# Fitting a minibinder to the strands of a ferredoxin subunit

How does a helical binder cover a small hydrophobic patch surrounded by charge? That was the problem posed by this site on a non-heme iron oxygenase ferredoxin subunit from Myxococcota, where aromatic and aliphatic side chains share the strands with carboxylates, and arginines sit in nearby loops.

Target sequence: MDLAEPAAIEGLAPGAPVDRPTVRQALRRARPGCVVPARLGRRPVALVVLPDGSAYAVDDRCPHDGGPLSSGFVDGGALVCDRHGWEVDVCTGRCPLRPGAGVASRRVR

Starting 93-residue minibinder: QTLREKEEEILEELEKVIREPDSLEALKKIVEKMKDVIKFASDEIRELFRRFEEKFRRNFGSDFDELDEDDKKAQIRMHARLARKIIRLMLAQ

This is the structural model for those sequences.
């Protein structure tokens, strides 16, 4: 029962592990004013911690090119893509310069 | 004019570009002023500025002129925000 069978160990291994920490795990390490990659379940998110300590899970897909927003940076209430400078309002997920574009954002702390 | 006064002047100019990112030339002039102050920064901050300059050079080449106006503004604002972060680090040291 507690003996490790080769098939039982393989059964524990083939659940493809997600590289991203969960939001809860990432919140333990995140500093105010930063963005880090995380996940809500299997969904990739950009975890943003604002300077006031509030935190948001933003879908990790830039509305411009689909690349990760988590590779960008936080400035005030904006999450800024480091490729082309598109930005989303962290609290709302909306793109101020591109009405109708945006991503989901959910407060998580 | 003291070093701190120069840094604060650069910060105010960057704030204007971030609000109205209409002029790459205005941003370029600010970056030239940053070169005068960055030599007094720590090694870590000078490395950040070197990386910023490399990014700046890459993104404001000939492909920049082909962007639509909103994408030009986004590039200018992004770089001004990064420059502001560097100046804020200098003011905090």
């Amino acid at each position: 029962m507690d003996l490790a069978e080769p098939a039982a160990i393989e059964g524990l291994a083939p659940g493809a592990p997600v590289d991203r920490p969960t939001v809860r795990q990432a919140l333990r390490r995140a500093r105010p004013g930063c963005v880090v990659p995380a996940r809500l379940g299997r969904r990739p998110v950009a975890l943003v911690v604002l300077p006031d300590g509030s935190a948001y899970a933003v879908d990790d897909r830039c509305p411009h090119d689909g690349g990760p927003l988590s590779s960008g940076f936080v400035d005030g209430g904006a999450l800024v893509c480091d490729r082309h400078g598109w930005e989303v309002d962290v609290c709302t997920g909306r793109c101020p310069l591109r009405p109708g574009a945006g991503v989901a954002s959910r407060r998580v702390r | 004019q003291t070093l701190r006064e120069k840094e604060e002047e650069i910060l105010e100019e960057l704030e204007k570009v971030i609000r109205e990112p209409d002029s790459l030339e205005a941003l370029k002039k600010i970056v030239e002023k940053m070169k005068d102050v960055i030599k007094f920064a720590s090694d870590e901050i000078r490395e950040l500025f070197r990386r910023f300059e490399e990014k700046f050079r890459r993104n404001f080449g000939s492909d920049f002129d082909e962007l639509d106006e909103d994408d030009k503004k986004a590039q200018i604002r992004m770089h001004a925000r990064l420059a502001r972060k560097i100046i804020r680090l200098m003011l905090a040291q």

All structures and outcomes here were computed, with the effect of each change inferred from a prediction of the interface rather than measured.

The starting binder docked mainly through helix 4. Its M78, R81, L82 and K85 gathered around target F73, while its D68 and D71 paired with target R98. Each variant was built on, and compared with, the best design so far, which I call the reference.

## 1. D71I and R81N

With D71I and R81N, the prediction was that the binder may well hold the target far less avidly. In helix 4, D71 had hydrogen-bonded to target W86 and paired with target R98, while R81 had formed salt bridges with target D75 and E87. Neither replacement is charged, which could explain the loss. The variant could not be placed reliably, and the blame cannot be divided between the changes.

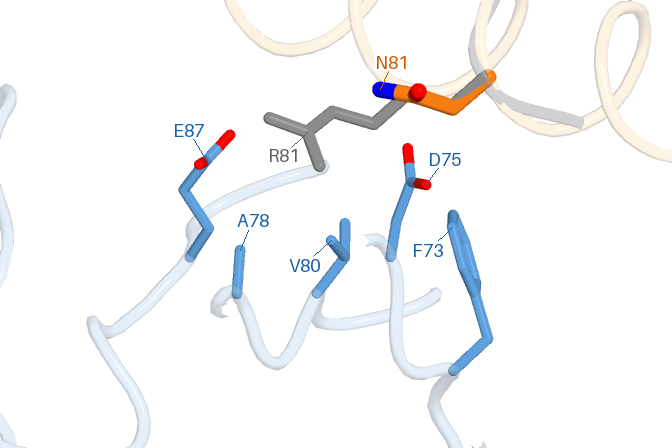
R81N near target F73, D75, V80 and E87, overlaid on the earlier pose, with the old side chain gray, the new one orange and target residues blue. The close-ups each come from a single predicted structure, whose polar contacts are dashed; a bond that most other predictions lack is treated as absent in the text.

## 2. R77F and K85L

R77F plus K85L versus the reference: a large advantage to the reference in predicted binding. Position 77 only grazed the target with either side chain. L85 lay against target F73 and I9, but could not replace the hydrogen bond from lysine to the backbone of target V74. The binder also shifted, losing the D71 bond to target W86 and the D68 salt bridge to target R98. The new contacts apparently did not compensate.

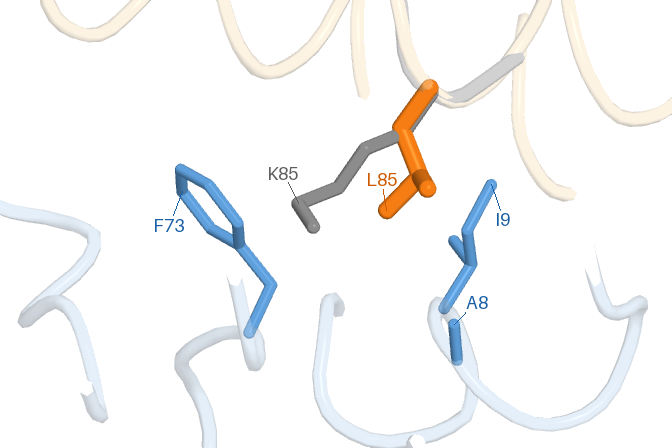
K85L with target A8, I9 and F73.

## 3. L82Q

L82Q greatly weakened predicted binding. Both side chains rested on target F73 from helix 4, so the contacts alone do not explain this. A polar amide is probably a poor substitute for leucine against an aromatic ring, since it gives up water without an obvious partner.

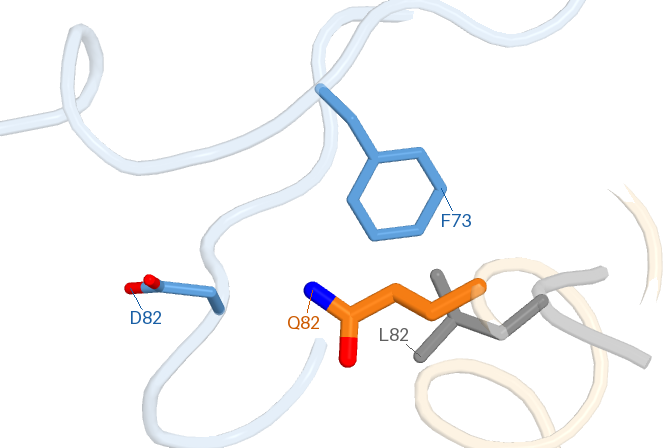
L82Q with target F73 and D82.

## 4. R77N

Compared with the reference, R77N produced looser modelled binding. Arginine had only brushed target E87 and L97, and asparagine still brushed E87. Elsewhere, binder K55 gained a salt bridge to target D82, while binder D68 lost its own to target R98. These contacts give no clear cause, although positive charge near E87 may help even at a distance.

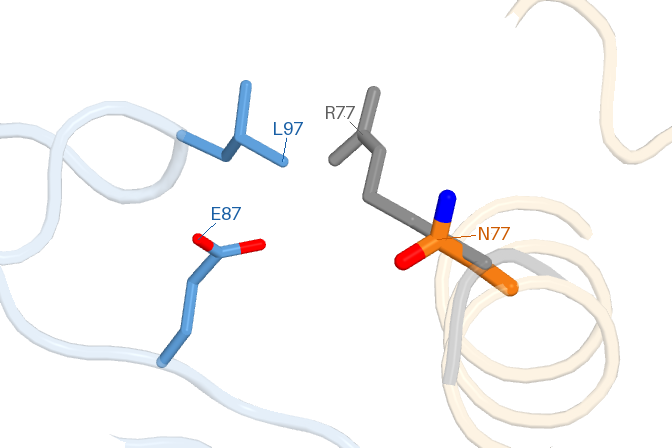
R77N with target E87 and L97.

## 5. D70E and D71Y

With D70E and D71Y, the binder was expected to grip less avidly. E70 reached target L97, and Y71 packed against target W86 and L97 and hydrogen-bonded to target R98. However, the pose moved, and the salt bridges from binder positions 68 and 71 to R98 disappeared. That arginine may prefer a carboxylate to extra packing nearby, though neither change was isolated.

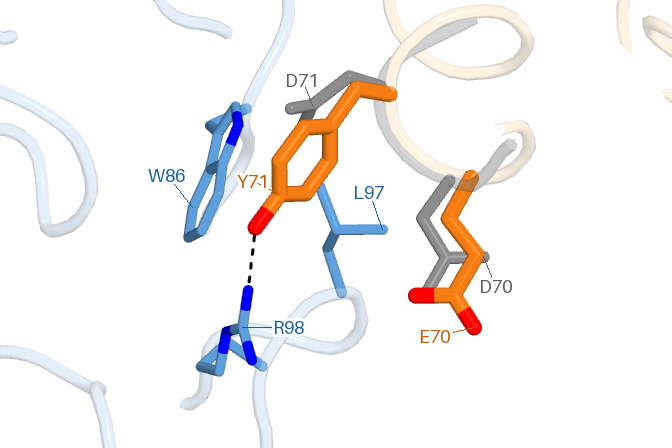
D70E and D71Y with target W86, L97 and R98.

## 6. A74S

A74S versus the reference: advantage to the variant in predicted binding. Serine kept the close fit of alanine against target G85 and added a hydrogen bond to target R98, plausibly because a hydroxyl brings a polar partner with little bulk. Binder D68 lost its salt bridge to R98, but binder L48 and R51 picked up contacts around target L12. This became the reference.

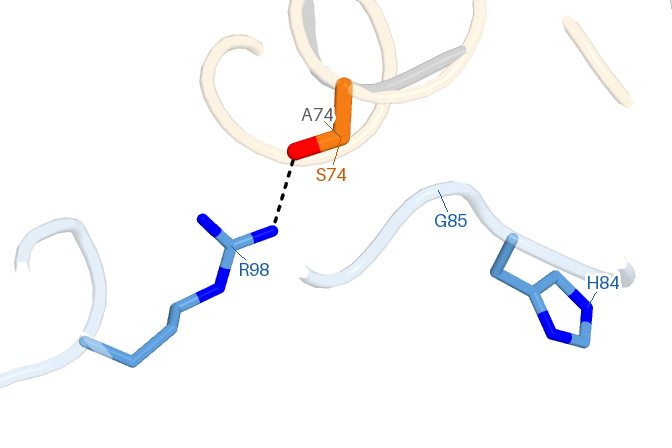
A74S with target H84, G85 and R98.

## 7. F52L and R81K

F52L and R81K together strengthened predicted binding. In helix 3, F52 had leaned on target L12, whereas leucine made no lasting contact. K81 preserved the packing on target F73 and D75 and the salt bridges to D75 and E87. Nothing in those contacts accounts for the gain, and this comparison could not assign it to either change. Both were carried forward.

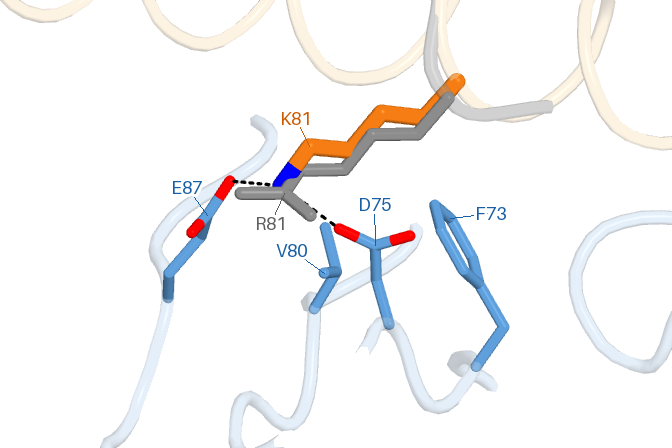
R81K with target F73, D75, V80 and E87.

## 8. N59R and Q75T

Against the reference, N59R with Q75T produced tighter computed binding. From helix 4, Q75 had bonded to the backbone of target R83 and packed on target H84, both of which the shorter threonine hardly reached. R59 took over from helix 3, making those contacts and a hydrogen bond to H84, while binder L67 also settled against H84. The pair looked like a handover, with threonine perhaps making room, and both entered the reference.

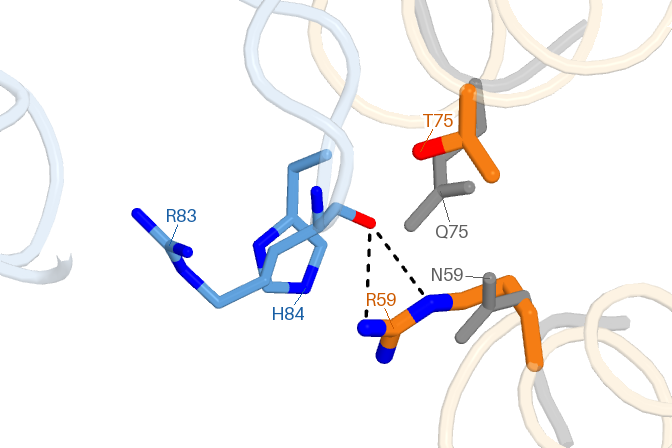
N59R and Q75T with target R83 and H84.

## 9. S74T and K81Y

With S74T and K81Y, the binder was predicted to engage far less avidly. No dependable pose emerged, so any explanation rests on the old contacts. Tyrosine cannot form the salt bridges that K81 made with target D75 and E87, and the extra methyl of threonine might crowd target G85. Either or both could be responsible.

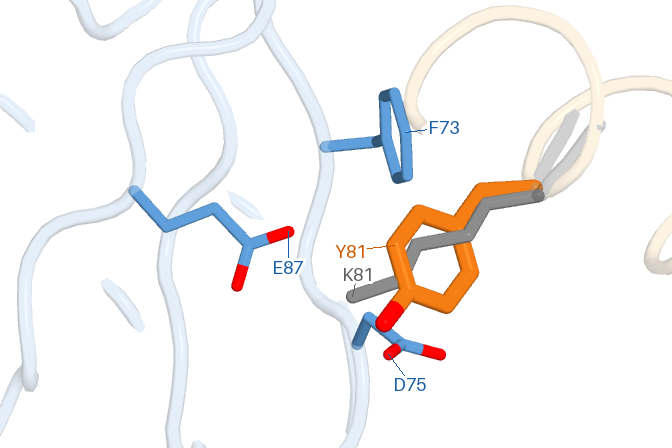
K81Y near target F73, D75 and E87, overlaid on the earlier pose.

## 10. S74A and T75H

S74A plus T75H versus the reference: advantage to the reference in modelled binding. Alanine still sat on target G85 but gave up the hydrogen bond to target R98, undoing the change from variant 6. H75 packed on target H84, yet binder R59 lost its hydrogen bonds to that loop and binder K55 its salt bridge to target D82. Histidine may have competed with R59 for space.

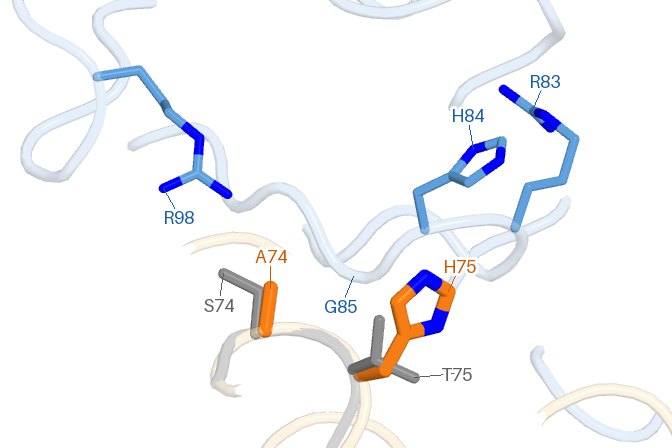
S74A and T75H with target R83, H84, G85 and R98.

## 11. K81R

K81R weakened predicted binding. Arginine made the same contacts as lysine with target F73, D75 and E87, so they offer no explanation. Because this change stood alone, it did show a preference for lysine in this background, suggesting that R81K had contributed in variant 7.

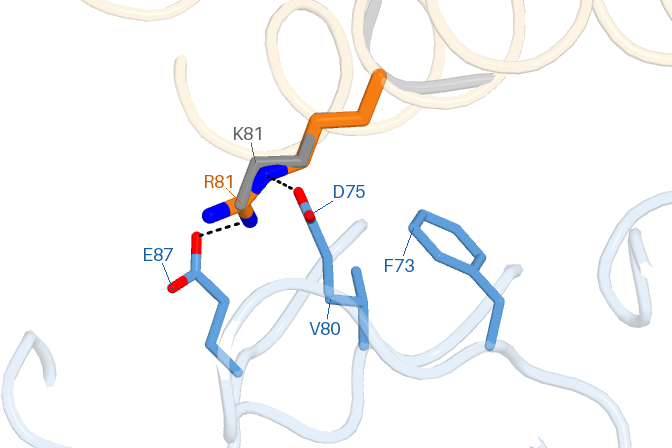
K81R with target F73, D75, V80 and E87.

## 12. D70E and R77L

Relative to the reference, D70E with R77L produced looser predicted binding. Binder position 70 lost a backbone hydrogen bond to target R98, and L77 only skimmed target E87. New packing by binder L82 and I86 on target G11 and I9 evidently did not make up the difference. The lost bond or the lost arginine charge could be the cause.

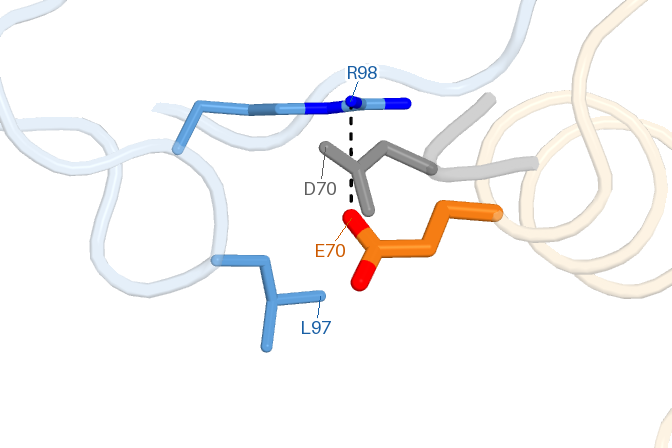
D70E with target L97 and R98.

## 13. M78Q

With M78Q, the binder was expected to attach far less avidly. Methionine had filled the middle of the site, touching target F73, V80, D82, R83 and G85. Glutamine kept most of that and added hydrogen bonds to the backbone of target C81 and D82, although binder R59 lost its bond to target H84. Burying an amide against F73 and V80 probably cost more than the new bonds returned.

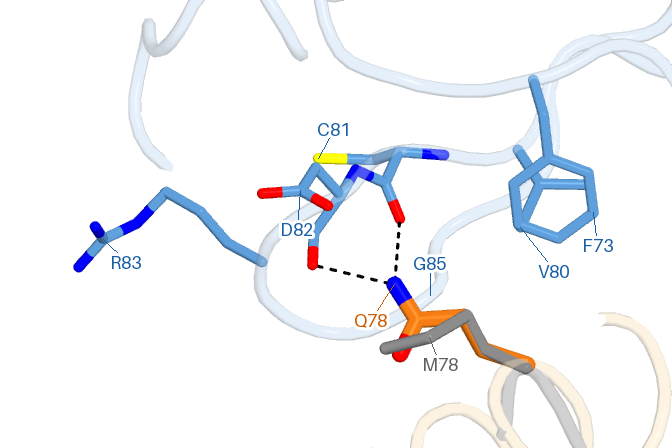
M78Q with target F73, V80, C81, D82, R83 and G85.

## 14. S74N

S74N versus the reference: advantage to the reference in predicted binding. Asparagine stayed against target G85 but made no hydrogen bond to target R98. Like alanine, it lacked the interaction serine supplied, suggesting that a polar group here must also have the right reach.

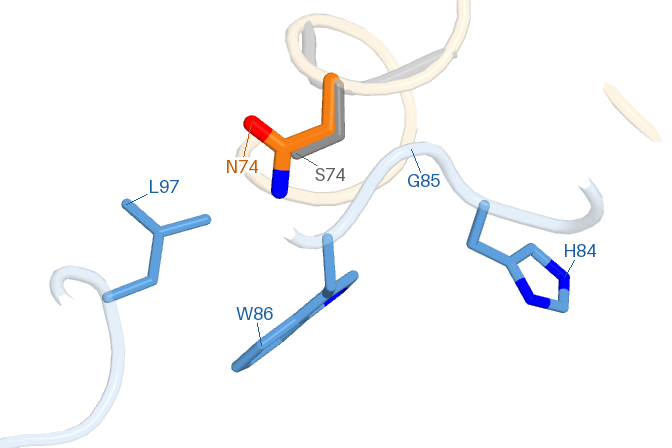
S74N with target H84, G85, W86 and L97.

## 15. K85S

K85S weakened computed binding. Lysine had laid its chain along target F73 and hydrogen-bonded to the backbone of target V74, while serine made no persistent contact. Together with the leucine in variant 2, this suggested a need for both length and a donor at the tip.

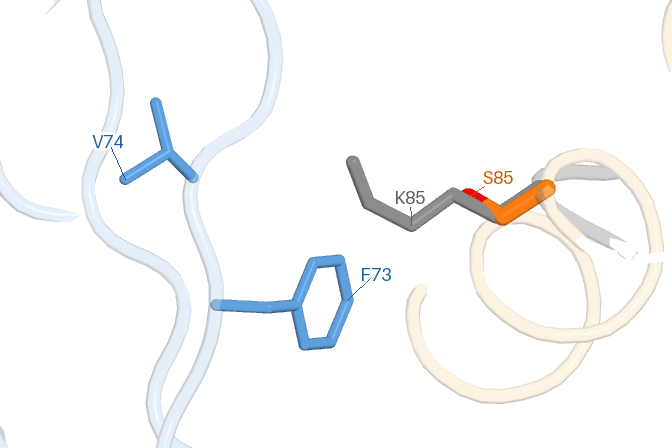
K85S with target F73 and V74.

## 16. R59W and K81A

Compared with the reference, R59W with K81A produced much looser predicted binding. W59 packed on target R83 and H84 without the hydrogen bonds arginine had made. A81 still touched target F73 but lost the salt bridges to target D75 and E87. Binder R77 stepped in at E87, while binder K55 lost its salt bridge to target D82. Both changes removed polar interactions, so neither can be singled out.

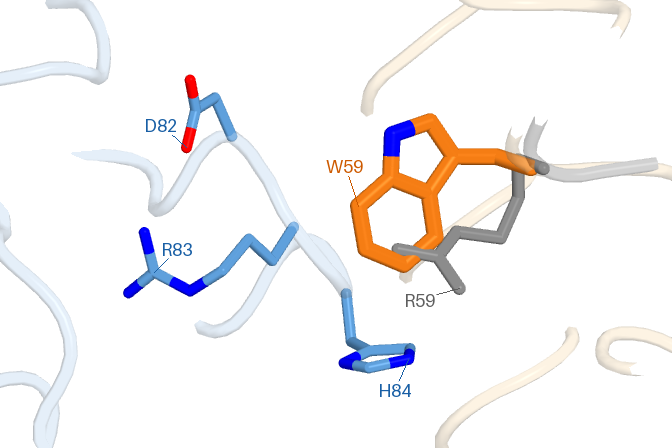
R59W with target D82, R83 and H84.

## What this target wants from a binder

The best design was variant 8, carrying F52L, N59R, A74S, Q75T and R81K. Its interface was confidently modelled, and its predicted binding was far better than that of the start.

Final sequence: QTLREKEEEILEELEKVIREPDSLEALKKIVEKMKDVIKFASDEIRELFRRLEEKFRRRFGSDFDELDEDDKKSTIRMHAKLARKIIRLMLAQ

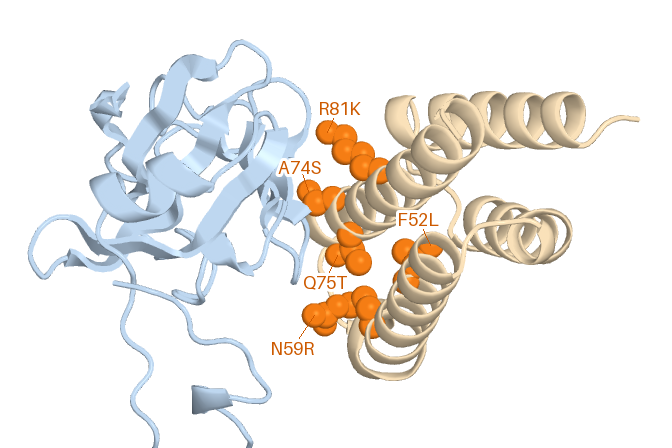
The final complex, with the target pale blue, the binder pale orange and side chains that differ from the start as orange spheres.

The predictions favored a nonpolar center, with binder M78 and L82 against target F73. Around it they favored long basic side chains on the binder: K81 for target D75 and E87, and K85 for the backbone of target V74. Binder R84 and K55 also paired with target D75 and D82, respectively, but were never varied.

Across the site, the favored arrangement had a small hydroxyl at binder position 74 and a carboxylate at 71, both reaching target R98. Binder R59, accompanied by the short T75, held the target's R83–H84 loop. Binder R77 was worth keeping despite its faint contacts.

The things to avoid, according to the predictions, were amides in the nonpolar center and, less certainly because those changes came in pairs, uncharged replacements at binder positions 71 and 81. Extra packing or hydrogen bonds were not enough when their chemistry suited the surrounding surface poorly.